The target is a DUF3006 domain-containing protein from Bacillota.

Target sequence: MKGIVDRFEEDRVVIEILSDGGVLEFDRVLFPDNLKEGDVVEYIKDRFVINEEETRERERKTNDLFNSLIKK

Starting minibinder: SSEEDARRIASLFARAKHALEVEGDLEKARELIKEGGRLALEVKEESDDPGEKASLERDKMAFYRLFRKLVRRAQ

Predicted starting complex, target first:
Amino acid sequence: MKGIVDRFEEDRVVIEILSDGGVLEFDRVLFPDNLKEGDVVEYIKDRFVINEEETRERERKTNDLFNSLIKK
Amino acid sequence: SSEEDARRIASLFARAKHALEVEGDLEKARELIKEGGRLALEVKEESDDPGEKASLERDKMAFYRLFRKLVRRAQ
């Protein structure tokens, strides 16, 4: 299961599931301490890990779209 | 003037944030982000003051963060 971190709510993390767009909440303890909004996460063996490569790729694509949007 | 540009940028940001976060109007938010980001970039490129350029870069990055949120909501 893959998701994108939508937001933090106290001791919960809200993620959007990539396969169907569903929104789920999970306990913060299931995630790495360095988690941030927009991180791509995968559920493996009862906890989440950050997919650093996919996170970077999505950030690069968004940055490219933004720069294209604001350039003449 | 520099003060005029700063007010316009701040107004565009506030309007873009409101359109996105309160109204849920993604197209309106996108247009305001475009206008605000372009203005911040243009004013930054025209400035010779490193402090002003740094401030305008922070303004541009604020629009980028709104845009990132917009893209995620549009998926």

Every structure and binding effect described here is computed, and none is measured.

The first candidate is L41→I, in the binder's second helix, where the leucine rests against target I70. The mutation is predicted to be tolerated. Isoleucine meets I70 too, so either branched hydrocarbon seems to serve. The starting sequence remains the best design so far.

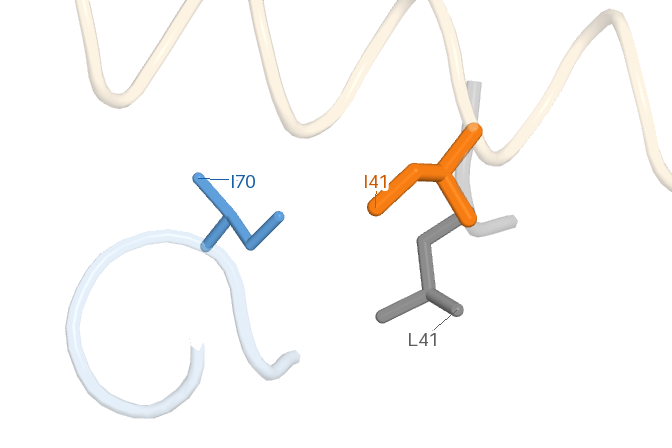
L41→I beside target I70, with the old side chain in gray, the new one in orange and target residues in blue. In every panel, a dashed line is a polar contact in that particular model; some don't hold up in repeat predictions, and the text doesn't count them.

L56→G + R65→K changes two residues of the binder's third helix, neither in steady contact with the target. The result is a predicted gain, and both mutations are carried forward. G56 still has no steady partner, but K65 forms a salt bridge with target E37, and binder K69 gains another with target D6. These charge pairs are a plausible source of the gain, although neither mutation is tested alone.

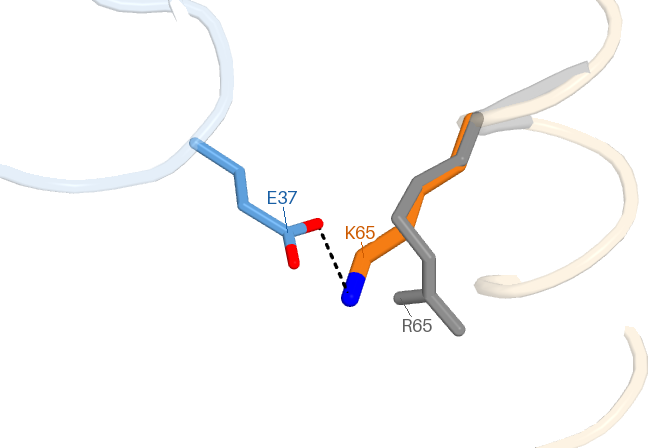
R65→K near target E37, with the old binder superimposed on the new pose.

R38→Y replaces a second-helix arginine that lies against target I70 and hydrogen-bonds to the target backbone at L69 and K71. The candidate comes out level with the best design so far, so R38 stays. Tyrosine gives up those bonds but contacts target I70 and K72, while binder I33 reaches target F66. The added packing may offset the missing bonds, or the bonds may simply matter little.

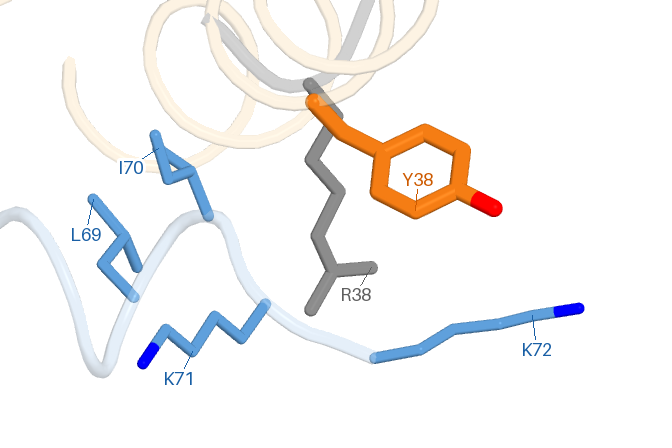
R38→Y with target L69, I70, K71 and K72.

In G37→E + R72→L, the second-helix glycine only grazes target I70, while the third-helix arginine touches target I4 and forms salt bridges with D6 and E16. The pair brings a large predicted loss and is dropped. Binder E37 now presses on target F66 and I70, and binder R38 loses its contacts. L72 touches target I4 and E16 but cannot form salt bridges. A carboxylate is costly to strip of water, so placing one against hydrophobic residues is a likely problem, though the two effects cannot be separated.

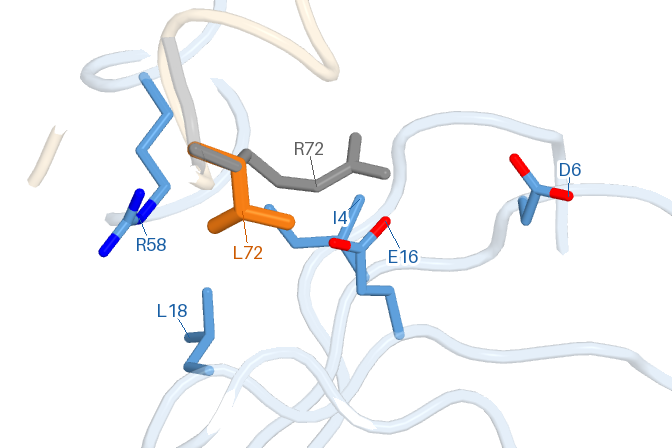
R72→L among target I4, D6, E16, L18 and R58.

G37→F + L41→G moves bulk along the second helix, from the leucine that contacts target I70 to the glycine that skims it. Predicted binding is about unchanged, and the pair is not kept. F37 lies against target F66 and I70, G41 has no steady partner, and binder R38 again loses its contacts. Binder Y64 gains a hydrogen bond to target N63, and binder V71 meets target L65. The ring may stand in for the missing leucine, which suggests that position 37 can accept nonpolar bulk, at least when position 41 is small.

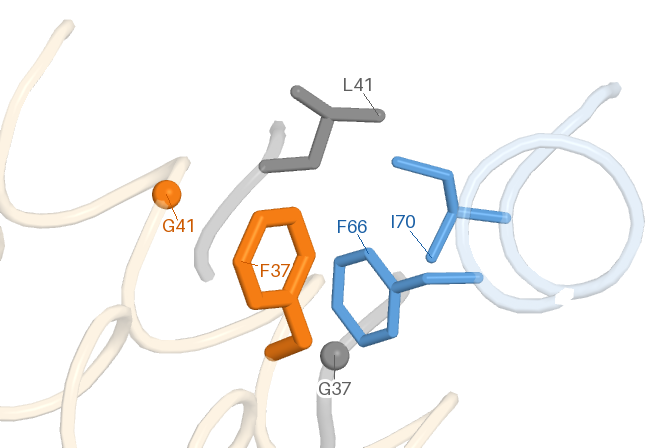
G37→F + L41→G beside target F66 and I70.

R38→M returns to the arginine that touches target I70 and bonds to the backbone on either side. The model finds this candidate about as likely to bind as the best design so far, which stands. Methionine keeps only the I70 contact. Together with the tyrosine result, this suggests that covering I70 is enough here and that the hydrogen bonds are dispensable.

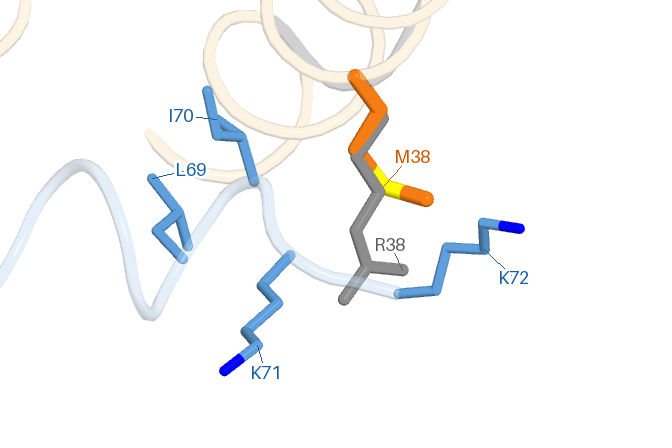
R38→M with target L69, I70, K71 and K72.

K34→D + F67→W alters a second-helix lysine lying on target L69 and a third-helix phenylalanine nestled among target T62, L65, F66 and L69. The combination is predicted to be severely damaging and is discarded. The model cannot place the binder reliably, so there are no new contacts to read. Tryptophan may be too large for the site, and aspartate may be too short and polar to cover a leucine.

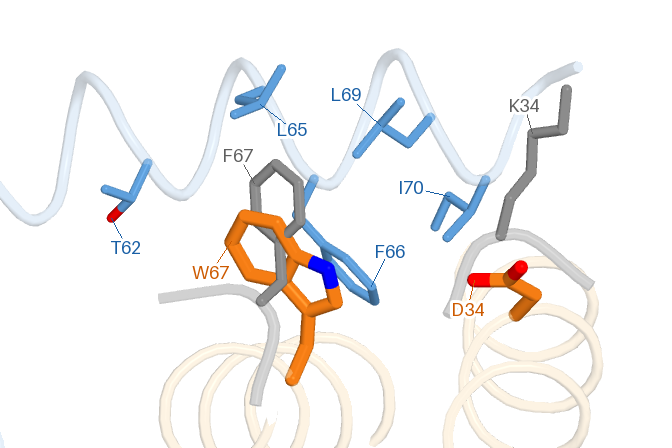
K34→D + F67→W with target T62, L65, F66, L69 and I70.

V71→K puts a long, charged side chain in the third helix, where valine lightly brushes target T62. This candidate is expected to be a weaker binder, so V71 stays. The lysine only skims target T62 and L65. Although binder I33 gains contact with target F66, binder R30 leaves target L69, and the salt bridges from binder K69 to target D6 and binder R72 to target E16 disappear. Another positive charge may unsettle the basic side chains nearby.

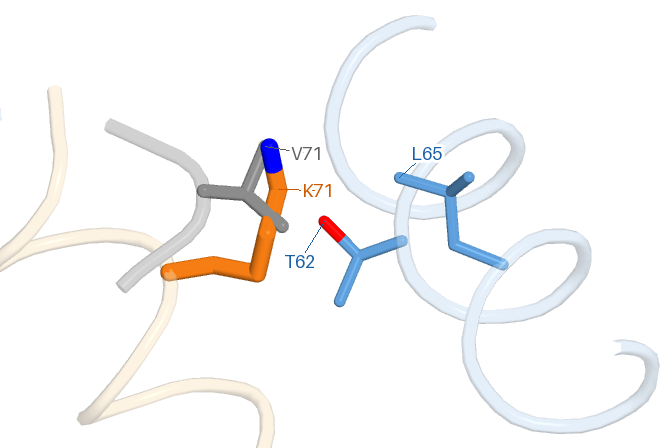
V71→K near target T62 and L65.

R30→N shortens a second-helix residue that leans on target L69. It comes out far behind in the prediction and is not kept. No dependable binding arrangement emerges. Losing arginine's long hydrocarbon stem could uncover L69, but that contact hardly explains so large an effect.

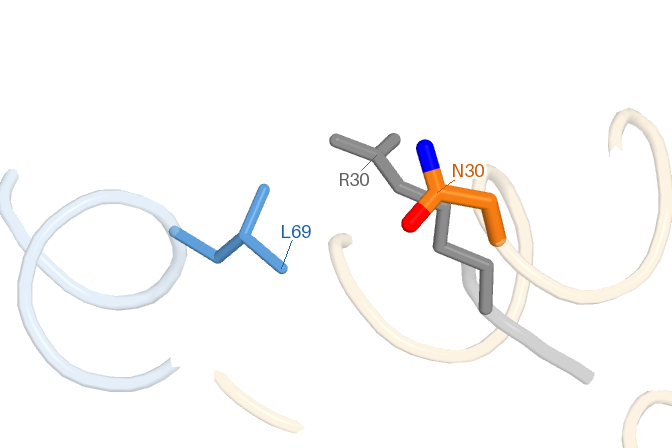
R30→N beside target L69.

R73→T removes a third-helix arginine that pairs with target E16. The outcome is a predicted loss, and the arginine is retained. Threonine makes no steady contact, and the bridge from binder K69 to target D6 goes as well. A short, neutral side chain probably lacks both the reach and the charge to engage the acidic patch from here.

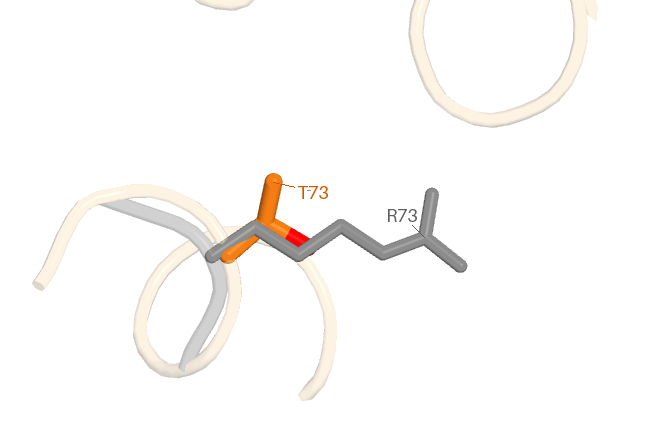
R73→T, with the old binder superimposed on the new pose and no target residue near enough to draw.

K34→E + F67→V revisits the lysine on target L69 and the ring among target T62, L65, F66 and L69. By the model, this candidate is much less likely to bind, and it is set aside. V67 reaches only target F66, and E34 just grazes target K72. The binder shifts: its R38 loses its contacts, while its L26, I33 and R68 find target L65, L69 and N63, respectively. Valine probably underfills the space the ring occupied, though the charge reversal may contribute.

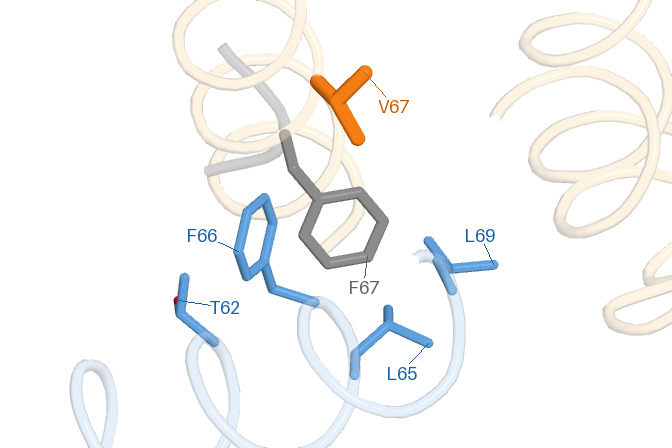
F67→V with target T62, L65, F66 and L69.

F67→E + R73→K changes the same ring along with the arginine that pairs with target E16. A large predicted loss follows, and neither mutation is kept. The model finds no convincing placement for the binder. Because lysine preserves the charge at position 73, the likelier cause is an acid facing target L65, F66 and L69.

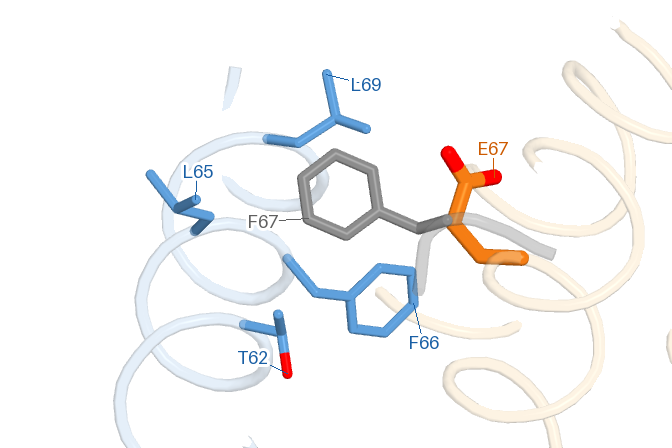
F67→E with target T62, L65, F66 and L69.

Y64→I + R73→K replaces a third-helix tyrosine spanning target T62, N63 and F66, together with the arginine bridging to target E16. The candidate falls behind in the prediction and is dropped. I64 keeps only target F66, and K73 merely brushes target D6. Binder K60 loses target I70 and binder K69 loses target D6, although binder I33 and R38 pick up contacts. Both the ring's breadth and the arginine's reach may matter.

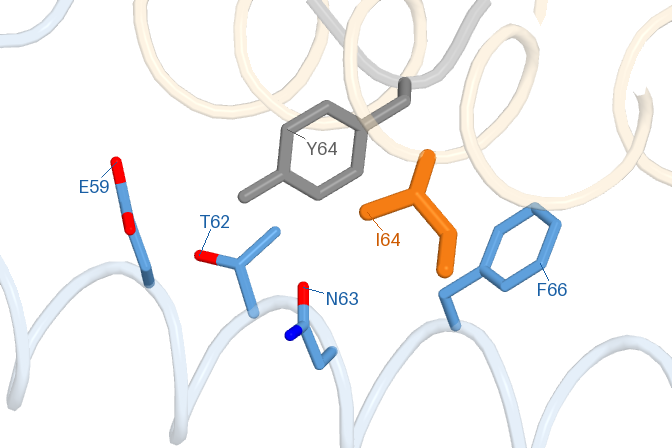
Y64→I with target E59, T62, N63 and F66.

R30→N + K34→A shortens two second-helix residues that rest on target L69. The pair is predicted to be tolerated, leaving the best design so far unchanged. A34 still contacts L69 and N30 grazes it, while binder I33 gains target F66 and binder R38 loses its bond to target K71. The contacts do not explain why R30→N fares so much better with alanine at position 34 than alone. Its effect evidently depends on its neighbours, so arginine is not strictly required there.

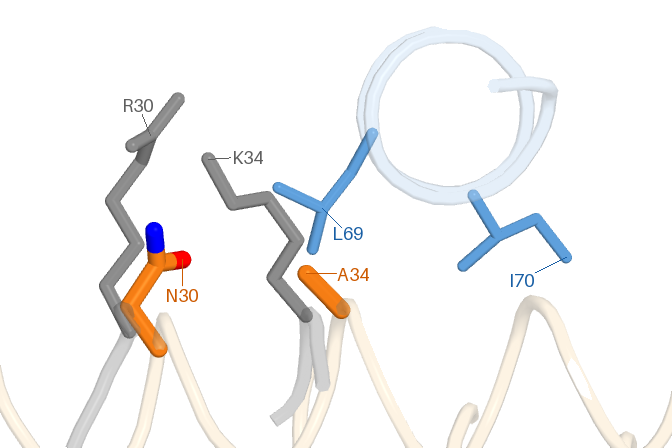
R30→N + K34→A near target L69 and I70.

R72→V replaces the third-helix arginine that touches target I4 and pairs with target D6 and E16. The mutation is predicted to be advantageous and joins the best design so far. Valine settles against target E16 and L18. Binder Q75 gains a hydrogen bond to target R58, while binder K69 comes near the like charge of target R7. Compact nonpolar packing, perhaps helped by the new bond, seems to outweigh the lost salt bridges. This also points toward G37→E as the earlier liability alongside R72→L, though leucine and valine need not behave alike.

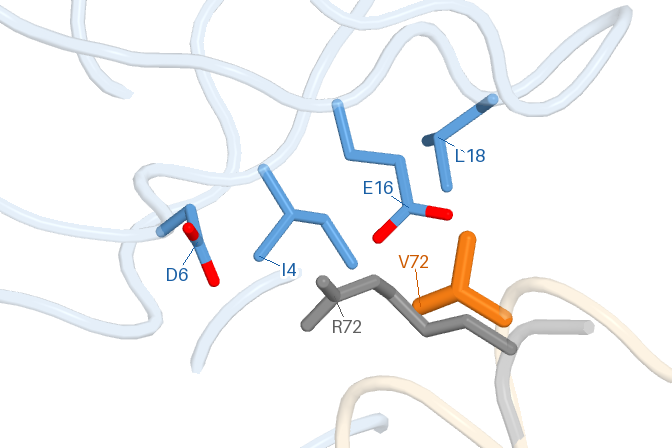
R72→V among target I4, D6, E16 and L18.

V72→H + Q75→W changes that valine, on target E16 and L18, and the terminal glutamine bonded to target R58. The model rates the candidate less likely to bind, so V72 and Q75 stay. Histidine touches target I4 instead, and tryptophan lies along target R58 and K61 without the hydrogen bond. Binder K69 no longer sits near target R7, but any relief apparently fails to repay the lost interactions.

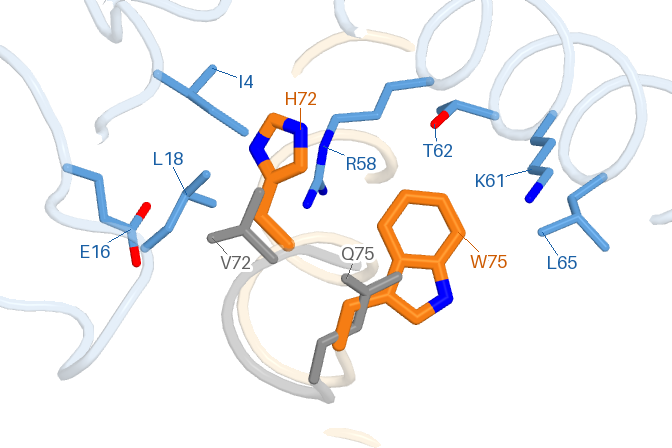
V72→H + Q75→W with target residues including I4, E16, L18, R58 and K61.

F67→K changes only the ring that sits among target T62, L65, F66 and L69. The candidate is expected to be a far weaker binder and is discarded. It has no reliable modelled position on the target. This isolates the importance of F67, and fits the idea that its largely hydrophobic site favors a nonpolar side chain of matching size.

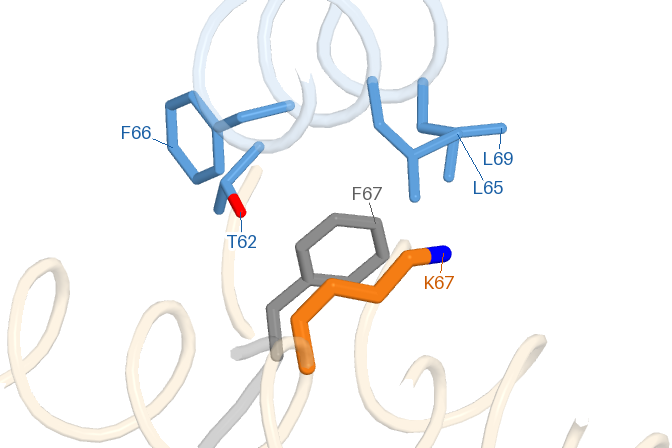
F67→K with target T62, L65, F66 and L69.

L41→V + R68→Q trims the leucine on target I70 and neutralizes a third-helix arginine lying against target G38 and T62. The predicted loss is large, and neither mutation is kept. V41 scarcely reaches I70, and Q68 retains only T62. Binder K65 loses its salt bridge with target E37, and binder V72 trades target E16 for I4. Shortening both side chains may loosen separate parts of the interface at once.

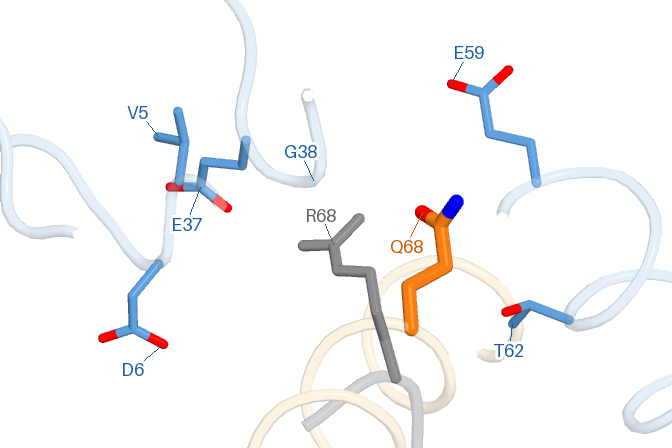
R68→Q with target V5, D6, E37, G38, E59 and T62.

K34→R + R68→S exchanges the lysine on target L69 and the arginine on target G38 and T62. The pair is predicted to be damaging and is not adopted. R34 preserves the L69 contact, but S68 only brushes T62. Binder K69 parts from target D6 and R7, binder R38 loses its bond to target L69, and binder V72 gains target I4. Since the change at position 34 is conservative, the shortened residue 68 is the likelier cause.

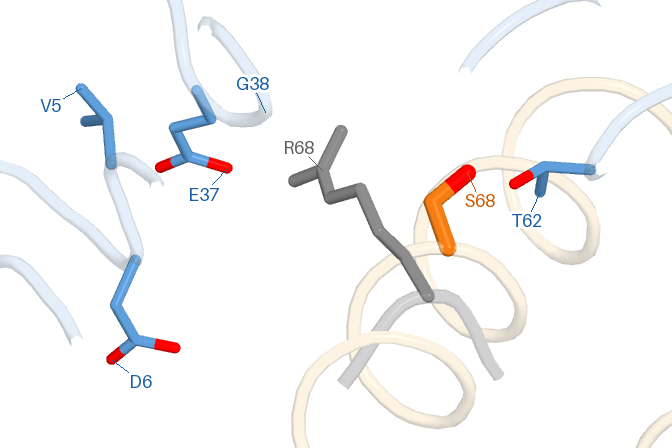
R68→S with target V5, D6, E37, G38 and T62.

The best design overall carries L56→G + R65→K + R72→V. It comes out far ahead of the start in the prediction, with a confidently modelled interface.

Final sequence: SSEEDARRIASLFARAKHALEVEGDLEKARELIKEGGRLALEVKEESDDPGEKASGERDKMAFYKLFRKLVVRAQ

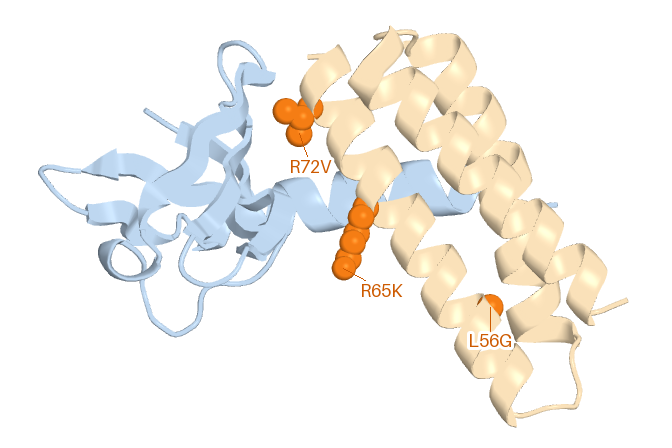
The final complex, with the target in pale blue, the binder in pale orange and the side chains that differ from the start as orange spheres.

The predictions favor a binder that covers the target's hydrophobic helix face at L65, F66, L69 and I70. Binder F67 is central: every candidate that replaces it suffers a large predicted loss, though only lysine is tested alone. Binder K60, F63 and the broad ring of Y64 join it around target F66. Target I70 accepts varied cover, with leucine or isoleucine at binder position 41 and arginine, tyrosine or methionine at 38. Binder R30 and K34 cover target L69 and are best judged together.

Beside this face, the predictions favor long, positive side chains: binder K65 for target E37, binder K69 for target D6, and binder R68 reaching target G38 and T62. Arginine is also favored over threonine at binder position 73, although it has no steady contact in the final complex. Position 72 does better with a compact valine against target E16 and L18, and glutamine at 75 supplies a hydrogen bond to target R58. The changes to avoid are a charge at binder position 67, lysine at 71 and, on the less certain evidence of paired mutations, an acid at 37, a different size at 67 or smaller side chains at 64 and 68.